Side-chain changes in a minibinder against a Halobacteriales Zn-ribbon protein

The target is a putative nucleic-acid-binding protein containing a Zn-ribbon, from Halobacteriales, and the sequence may represent one domain of it.

Target: MTRDVGFDDFLDAVEAGDPQYLVDNDGRTHLPPMPYDPATGEKGLTERPVPEPGEILTHTTTQIATPQFEDDTPYVTAVASFGPVDITGQLRDISPENVEIGQAVTLGVERSETRDERVLVFYPA

The site is mostly strand surface, including Leu57 to Thr62, Tyr75, Val79, Asp86 and Thr88, with Arg115 in a loop and Phe7 in a helix. The 65-residue binder meets it with two helices and their connecting loop.

Starting binder: MIKTIDDLTDEEKRLVRIAKRMLRAYDNGGTYHSLSPEELKKLIKHIKEQLWEKFGIDFEEILKQ

Folding the sequences together gives this model.
Amino acid sequence: MTRDVGFDDFLDAVEAGDPQYLVDNDGRTHLPPMPYDPATGEKGLTERPVPEPGEILTHTTTQIATPQFEDDTPYVTAVASFGPVDITGQLRDISPENVEIGQAVTLGVERSETRDERVLVFYPA
Amino acid sequence: MIKTIDDLTDEEKRLVRIAKRMLRAYDNGGTYHSLSPEELKKLIKHIKEQLWEKFGIDFEEILKQ
């Protein structure tokens, strides 16, 4: 999939400490970029600050998947609720065996050396 | 045990909604919140297992509704 410029803007906002999520006319929450059909056009889209801390809803451990980089250690992927919005990212600064559902986290961005791109991460709050 | 969507708690509905969004992104060959397709597939599988093991919810049956 092609990374959208709107998602990079979201990552920039996370790094600046001011991430925003989007609410559509039906009250559904999204991260930028908003899915958009020019023929039907969604109007009245609202930006809201992402509230912190978030709360871990579920998590799983991913094993080393690529031999190209020897430091592909196991890592935790999680879904966290930040108020009404659900965000998926990788968990940092906690051992996989210590991760708990309901744990408070903050949102961040890190550069992934193996993917040569930025990724969403969660830090223990 | 098989539930309909109307039988789900708010927590269960939230997990189902999340898994549906992830599955749609995966089927379109894309990433989701910076997750790779492989990570997305693994997390979807995990959520389906959690729904069944913890709540008795058959995600595939919910999708048919």

All structures and binding effects here are computed predictions, not measurements. Each mutant is built on and compared with the best binder so far, called the template.

1. Arg14His/Gly29Ile/Leu35Gln/Leu43Gln is predicted to destabilize the complex severely. No reliable pose emerges. In the template, binder Arg14 forms a salt bridge with target Asp86, while binder Leu35 and Leu43 cover target Thr88 and Val79, respectively. Losing the charge and making both leucines polar could each contribute.

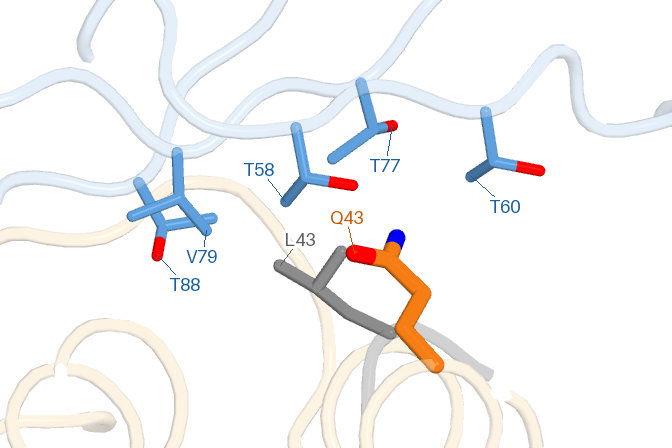
Leu43Gln near target Thr60 and Val79, with the old side chain gray, the new one orange and target residues blue. These views use one predicted model apiece and draw its polar contacts as dashes; the text goes by what most predictions agree on, which may be fewer bonds.

2. Lys13Ala/His33Gln/Leu35Gly/Lys45Glu is predicted to weaken binding greatly. In the binder's loop, Gln33 keeps the hydrogen bond to the target Thr88 backbone, but Gly35 gives up leucine's packing on target Thr77 and Thr88. That missing hydrophobic cover is a plausible cause. Neither replaced lysine has a steady contact.

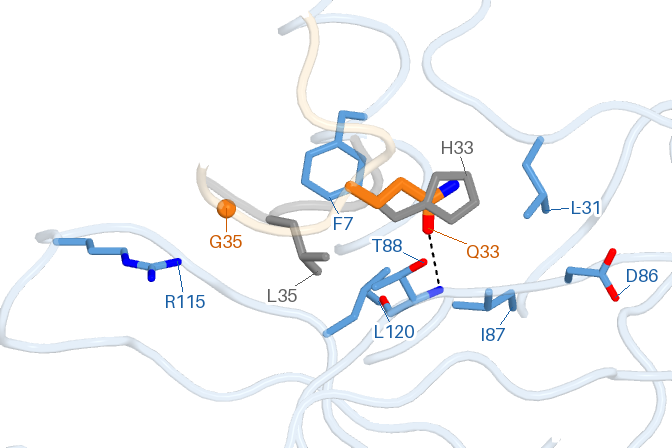
His33Gln/Leu35Gly near target Leu31 and Thr88.

3. For Gly29Leu/Thr31Phe/Ser34Trp/His46Met, the predicted effect is negative. Binder Trp34 packs on target Phe7, Thr88 and Gly89, but serine's hydrogen bond to the target Leu120 backbone is gone. In helix 2, Met46 loses histidine's hydrogen bonds to target Thr58 and His59. Binder positions 29 and 31 still make no steady contact.

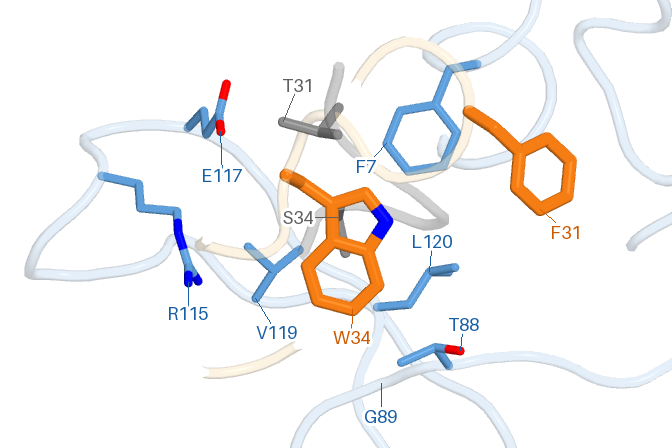
Ser34Trp/Thr31Phe with target Phe7, Thr88 and Leu120.

4. Arg14Glu/Ile18Phe/Arg21Gln/Leu43Ile is predicted to impair binding severely. The binder has no dependable placement. Glu14 in helix 1 would put a negative charge where arginine pairs with target Asp86, and binder Phe18 may crowd target Val79, though neither change is tested alone.

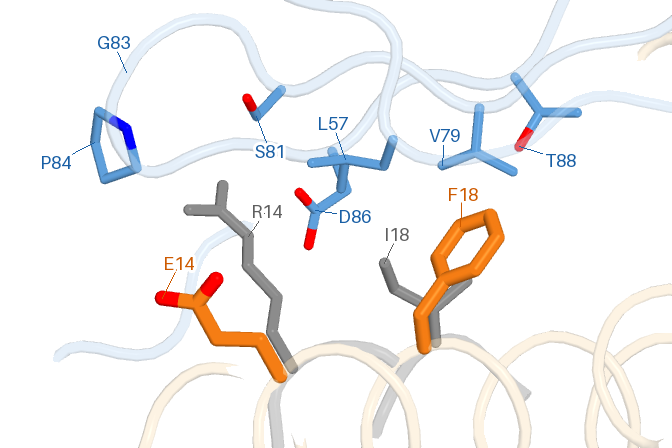
Ile18Phe/Arg14Glu laid onto the template's pose, near target Val79 and Asp86.

5. Thr31Leu/Ser34Met/Glu39Gln/Leu43Phe is predicted to weaken binding. Binder Phe43 spreads across target Thr58 to Thr60 and Thr77 to Val79, and binder Met34 packs on target Val119 and Leu120. However, neutral Gln39 in helix 2 loses glutamate's salt bridge to target Arg115 and hydrogen bonds to Tyr75 and Gln90, which may outweigh the added packing.

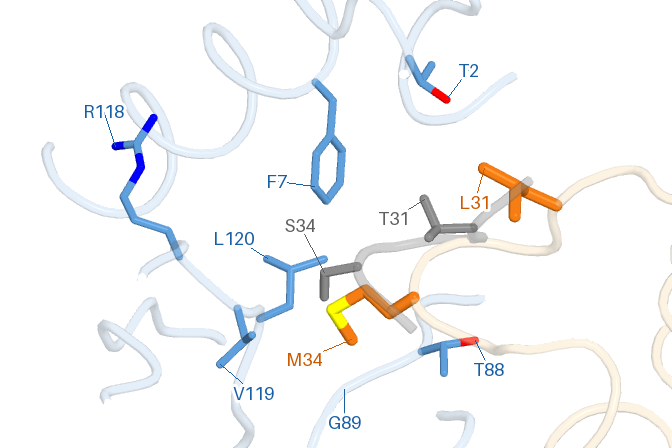
Ser34Met/Thr31Leu with target Phe7, Val119 and Leu120.

6. Tyr32Thr/His33Asn has a strongly negative predicted effect. Binder Asn33 loses histidine's packing on target Leu31, Ile87 and Thr88 and its hydrogen bond to the Thr88 backbone. Asparagine may be too short to reach. Binder Thr32 also drops tyrosine's faint contact with target Thr88.

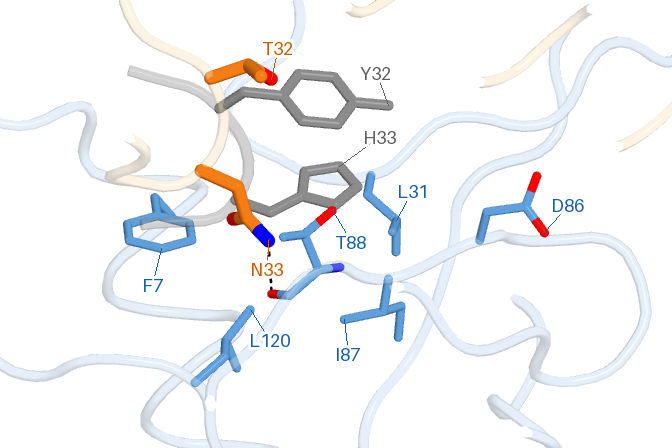
His33Asn/Tyr32Thr near target Leu31, Ile87 and Thr88.

7. Ile18Leu/Met22Phe is predicted to destabilize the complex greatly. Its pose is uncertain. In the template, binder Ile18 rests on target Val79 and Asp86, and binder Met22 grazes target Val79 and Thr88. Both replacements remain hydrophobic, so shape may be the problem here.

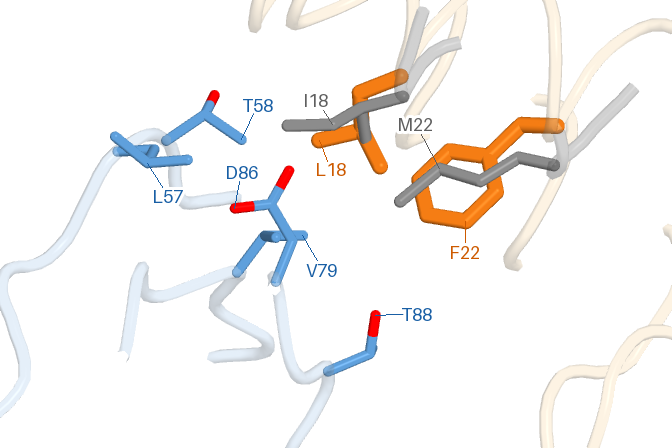
Ile18Leu/Met22Phe near target Val79, Asp86 and Thr88.

8. His46Ile/Ile47Leu is predicted to impair binding. Binder Leu47 packs on target Thr58 as isoleucine does. Binder Ile46 keeps contact with target Thr60 but cannot make histidine's hydrogen bonds to Thr58 and His59. A bulky nonpolar group may suit this polar strand edge poorly.

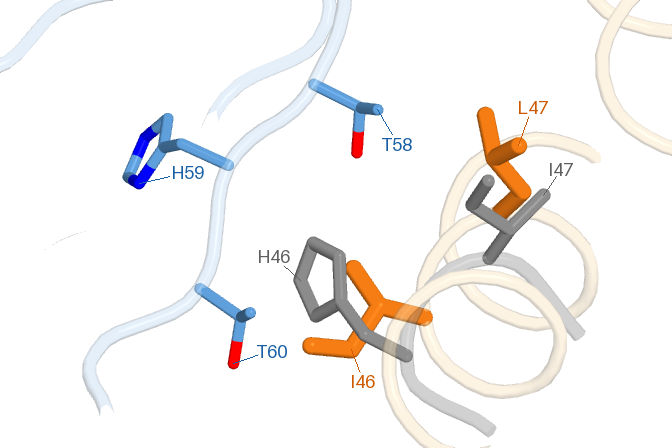
His46Ile/Ile47Leu beside target Thr58, His59 and Thr60.

9. With Glu39Met/Lys54Arg, the predicted effect is strongly negative. No trustworthy pose is found. Methionine cannot reproduce binder Glu39's polar bonds to target Tyr75, Gln90 and Arg115. That seems the likelier cause, since binder position 54 keeps its charge and only skims target Ile101 in the template.

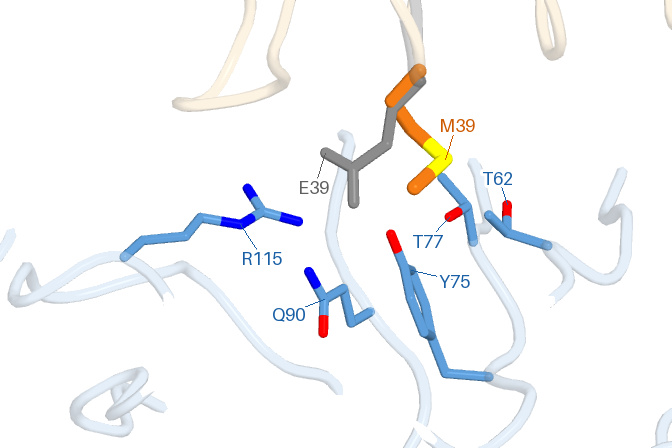
Glu39Met laid onto the template's pose, near target Tyr75, Gln90 and Arg115.

10. Arg21Phe/Leu35Met/Ser36Ile/Gln50Val is predicted to weaken binding sharply. The binder's position is unresolved. Phenylalanine and valine cannot supply the hydrogen bonds from binder Arg21 to the target Thr29 backbone and from binder Gln50 to target Thr58. The loop's packing may also suffer, and these effects cannot be separated.

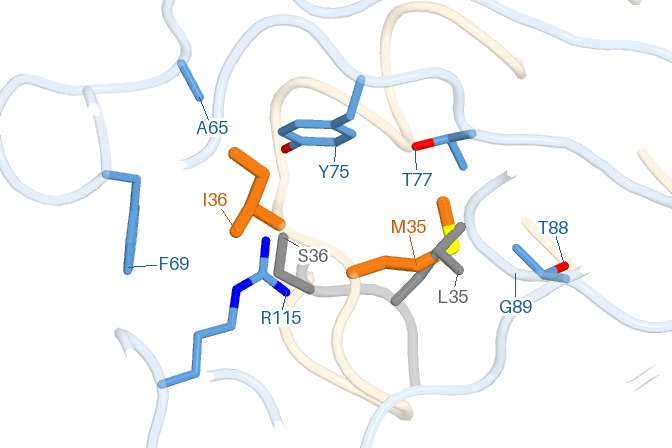
Leu35Met/Ser36Ile near target Thr77, Thr88 and Arg115.

11. Ser34Met/Lys42Thr is predicted to impair binding greatly. Binder Thr42 still packs on target Thr60, but binder Met34 holds no steady contact, losing serine's contacts with target Phe7, Val119 and Leu120. Neighboring His33 loses its hydrogen bond to target Thr88, suggesting that the loop has shifted.

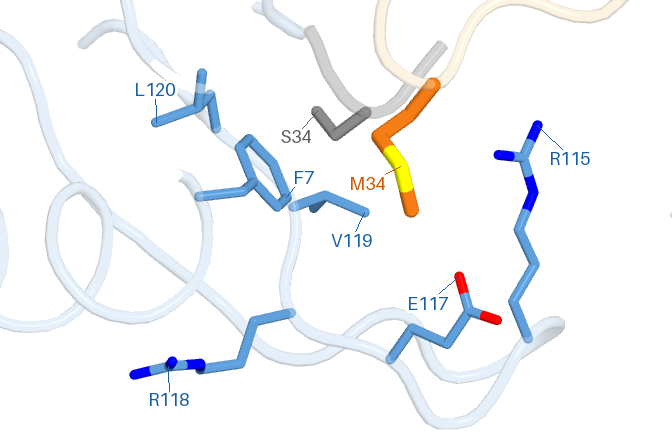
Ser34Met with target Phe7, Val119 and Leu120.

12. His33Gln/Ser34Gly is predicted to strengthen binding. Binder Gln33 packs on target Leu31 and hydrogen-bonds to the backbone of Asp86 as well as Thr88. Binder Gly34 trades serine's contacts for a backbone hydrogen bond to target Arg115. Glycine's flexibility may let the loop settle, though some packing elsewhere is lost. Gln33 also appears in mutant 2, so its value probably depends on its neighbors. This mutant becomes the template.

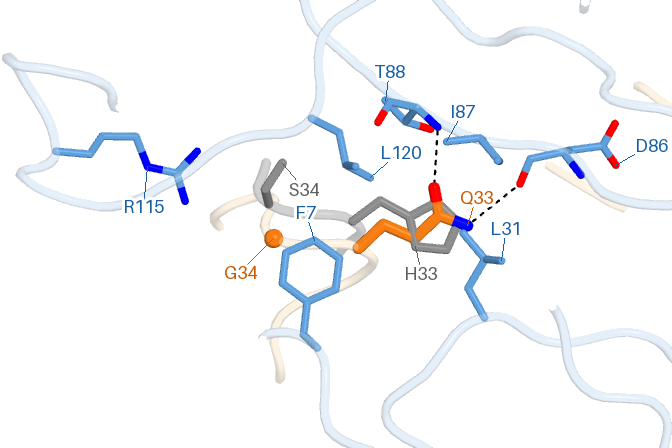
His33Gln/Ser34Gly with target Leu31, Asp86, Thr88 and Arg115.

13. Ile18Val/Arg21Met/Gly34Pro/Lys42Gln is predicted to destabilize the complex markedly. Binder Val18 and Gln42 preserve the old contacts, but binder Met21 loses arginine's hydrogen bonds to target Thr29 and His30. In the loop, rigid Pro34 touches target Phe7 and forfeits the bond to Arg115. Either loss could matter.

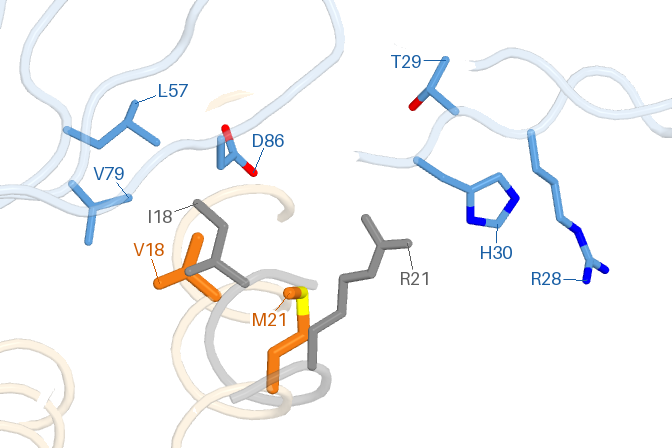
Ile18Val/Arg21Met near target Thr29, His30, Val79 and Asp86.

14. Ile2Met/Ser36Thr/Lys42Gly/His46Ala is predicted to improve binding. Binder Thr36 gains packing on target Arg115, while binder Met2 makes no steady contact. Gly42 and Ala46 in helix 2 only brush the target, and histidine's hydrogen bonds disappear, yet binder Leu43 and Glu39 gain packing on target Thr60 and Tyr75, respectively. Small side chains may let the helix sit more snugly than Met46 or Ile46 allows, although no change is isolated. All four are carried into the new template.

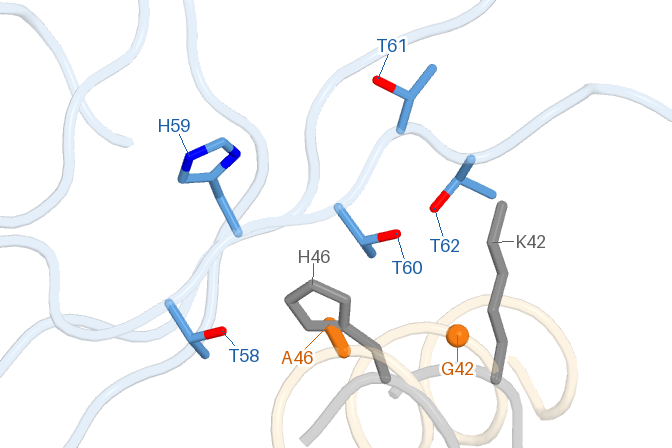
His46Ala/Lys42Gly beside target Thr58 to Thr62.

15. Glu38Arg/Glu39Lys has a negative predicted effect. Binder Lys39 still packs on target Tyr75 but loses the hydrogen bond to it and the salt bridge to Arg115. Binder Arg38 has no steady contact, and Thr36 slips off target Arg115. Charge repulsion with that arginine is a reasonable inference.

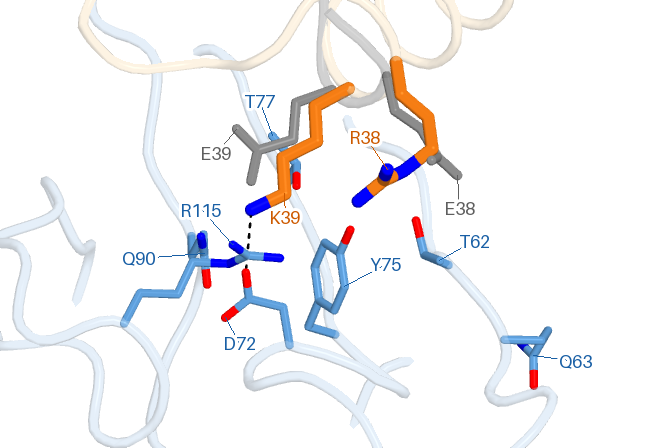
Glu39Lys/Glu38Arg near target Thr62, Tyr75 and Arg115.

16. Arg17Tyr/Ile18Arg is predicted to weaken binding greatly. Binder Tyr17 loses the salt bridge to target Asp86. Binder Arg18 forms one instead and still touches target Val79, but binder Arg14 loses its hydrogen bond to the target Gly83 backbone. Moving the charge into a hydrophobic position apparently disturbs helix 1.

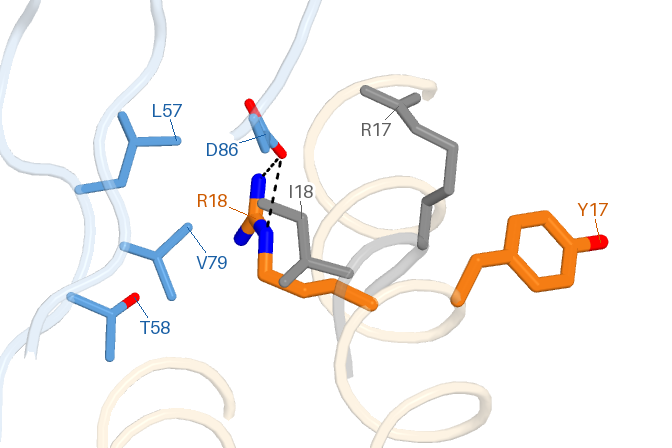
Ile18Arg/Arg17Tyr near target Val79 and Asp86.

The best design is mutant 14, which carries Ile2Met/His33Gln/Ser34Gly/Ser36Thr/Lys42Gly/His46Ala. Its interface is modelled with confidence, and it is predicted to bind far better than the starting design.

Final binder: MMKTIDDLTDEEKRLVRIAKRMLRAYDNGGTYQGLTPEELKGLIKAIKEQLWEKFGIDFEEILKQ

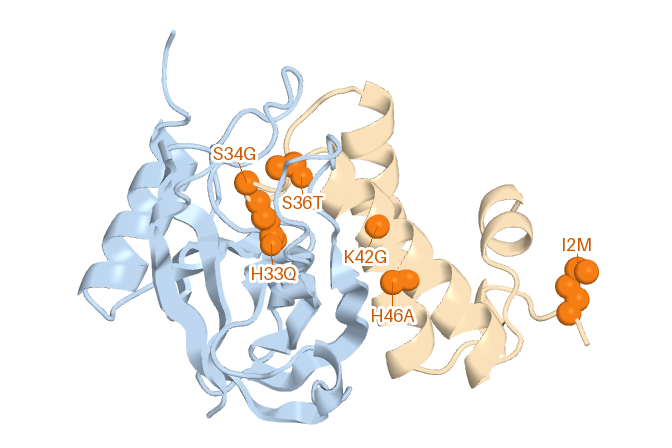
The final complex, with the target pale blue, the binder pale orange and side chains that differ from the start as orange spheres.

For this target, the predictions favor complementary charges around a hydrophobic core. Binder Arg14 and Arg17 pair with target Asp86, and binder Glu39 pairs with target Arg115 while hydrogen-bonding to Tyr75. Between them, the binder's aliphatic Ile18, Leu35, Leu43 and Ile47 cover target Val79 and the strand threonines. Binder Arg21, Gln33 and Gln50 have the reach to hydrogen-bond with exposed target backbone. The favored design also has glycine at binder position 34, threonine at 36, and small residues at 42 and 46.

Since the changes come in groups, advice on single positions remains an inference. The predictions disfavor removing or reversing the paired charges, stripping hydrophobic cover from binder positions 35 and 43, shortening 33 to asparagine, and placing bulky or rigid residues at 34.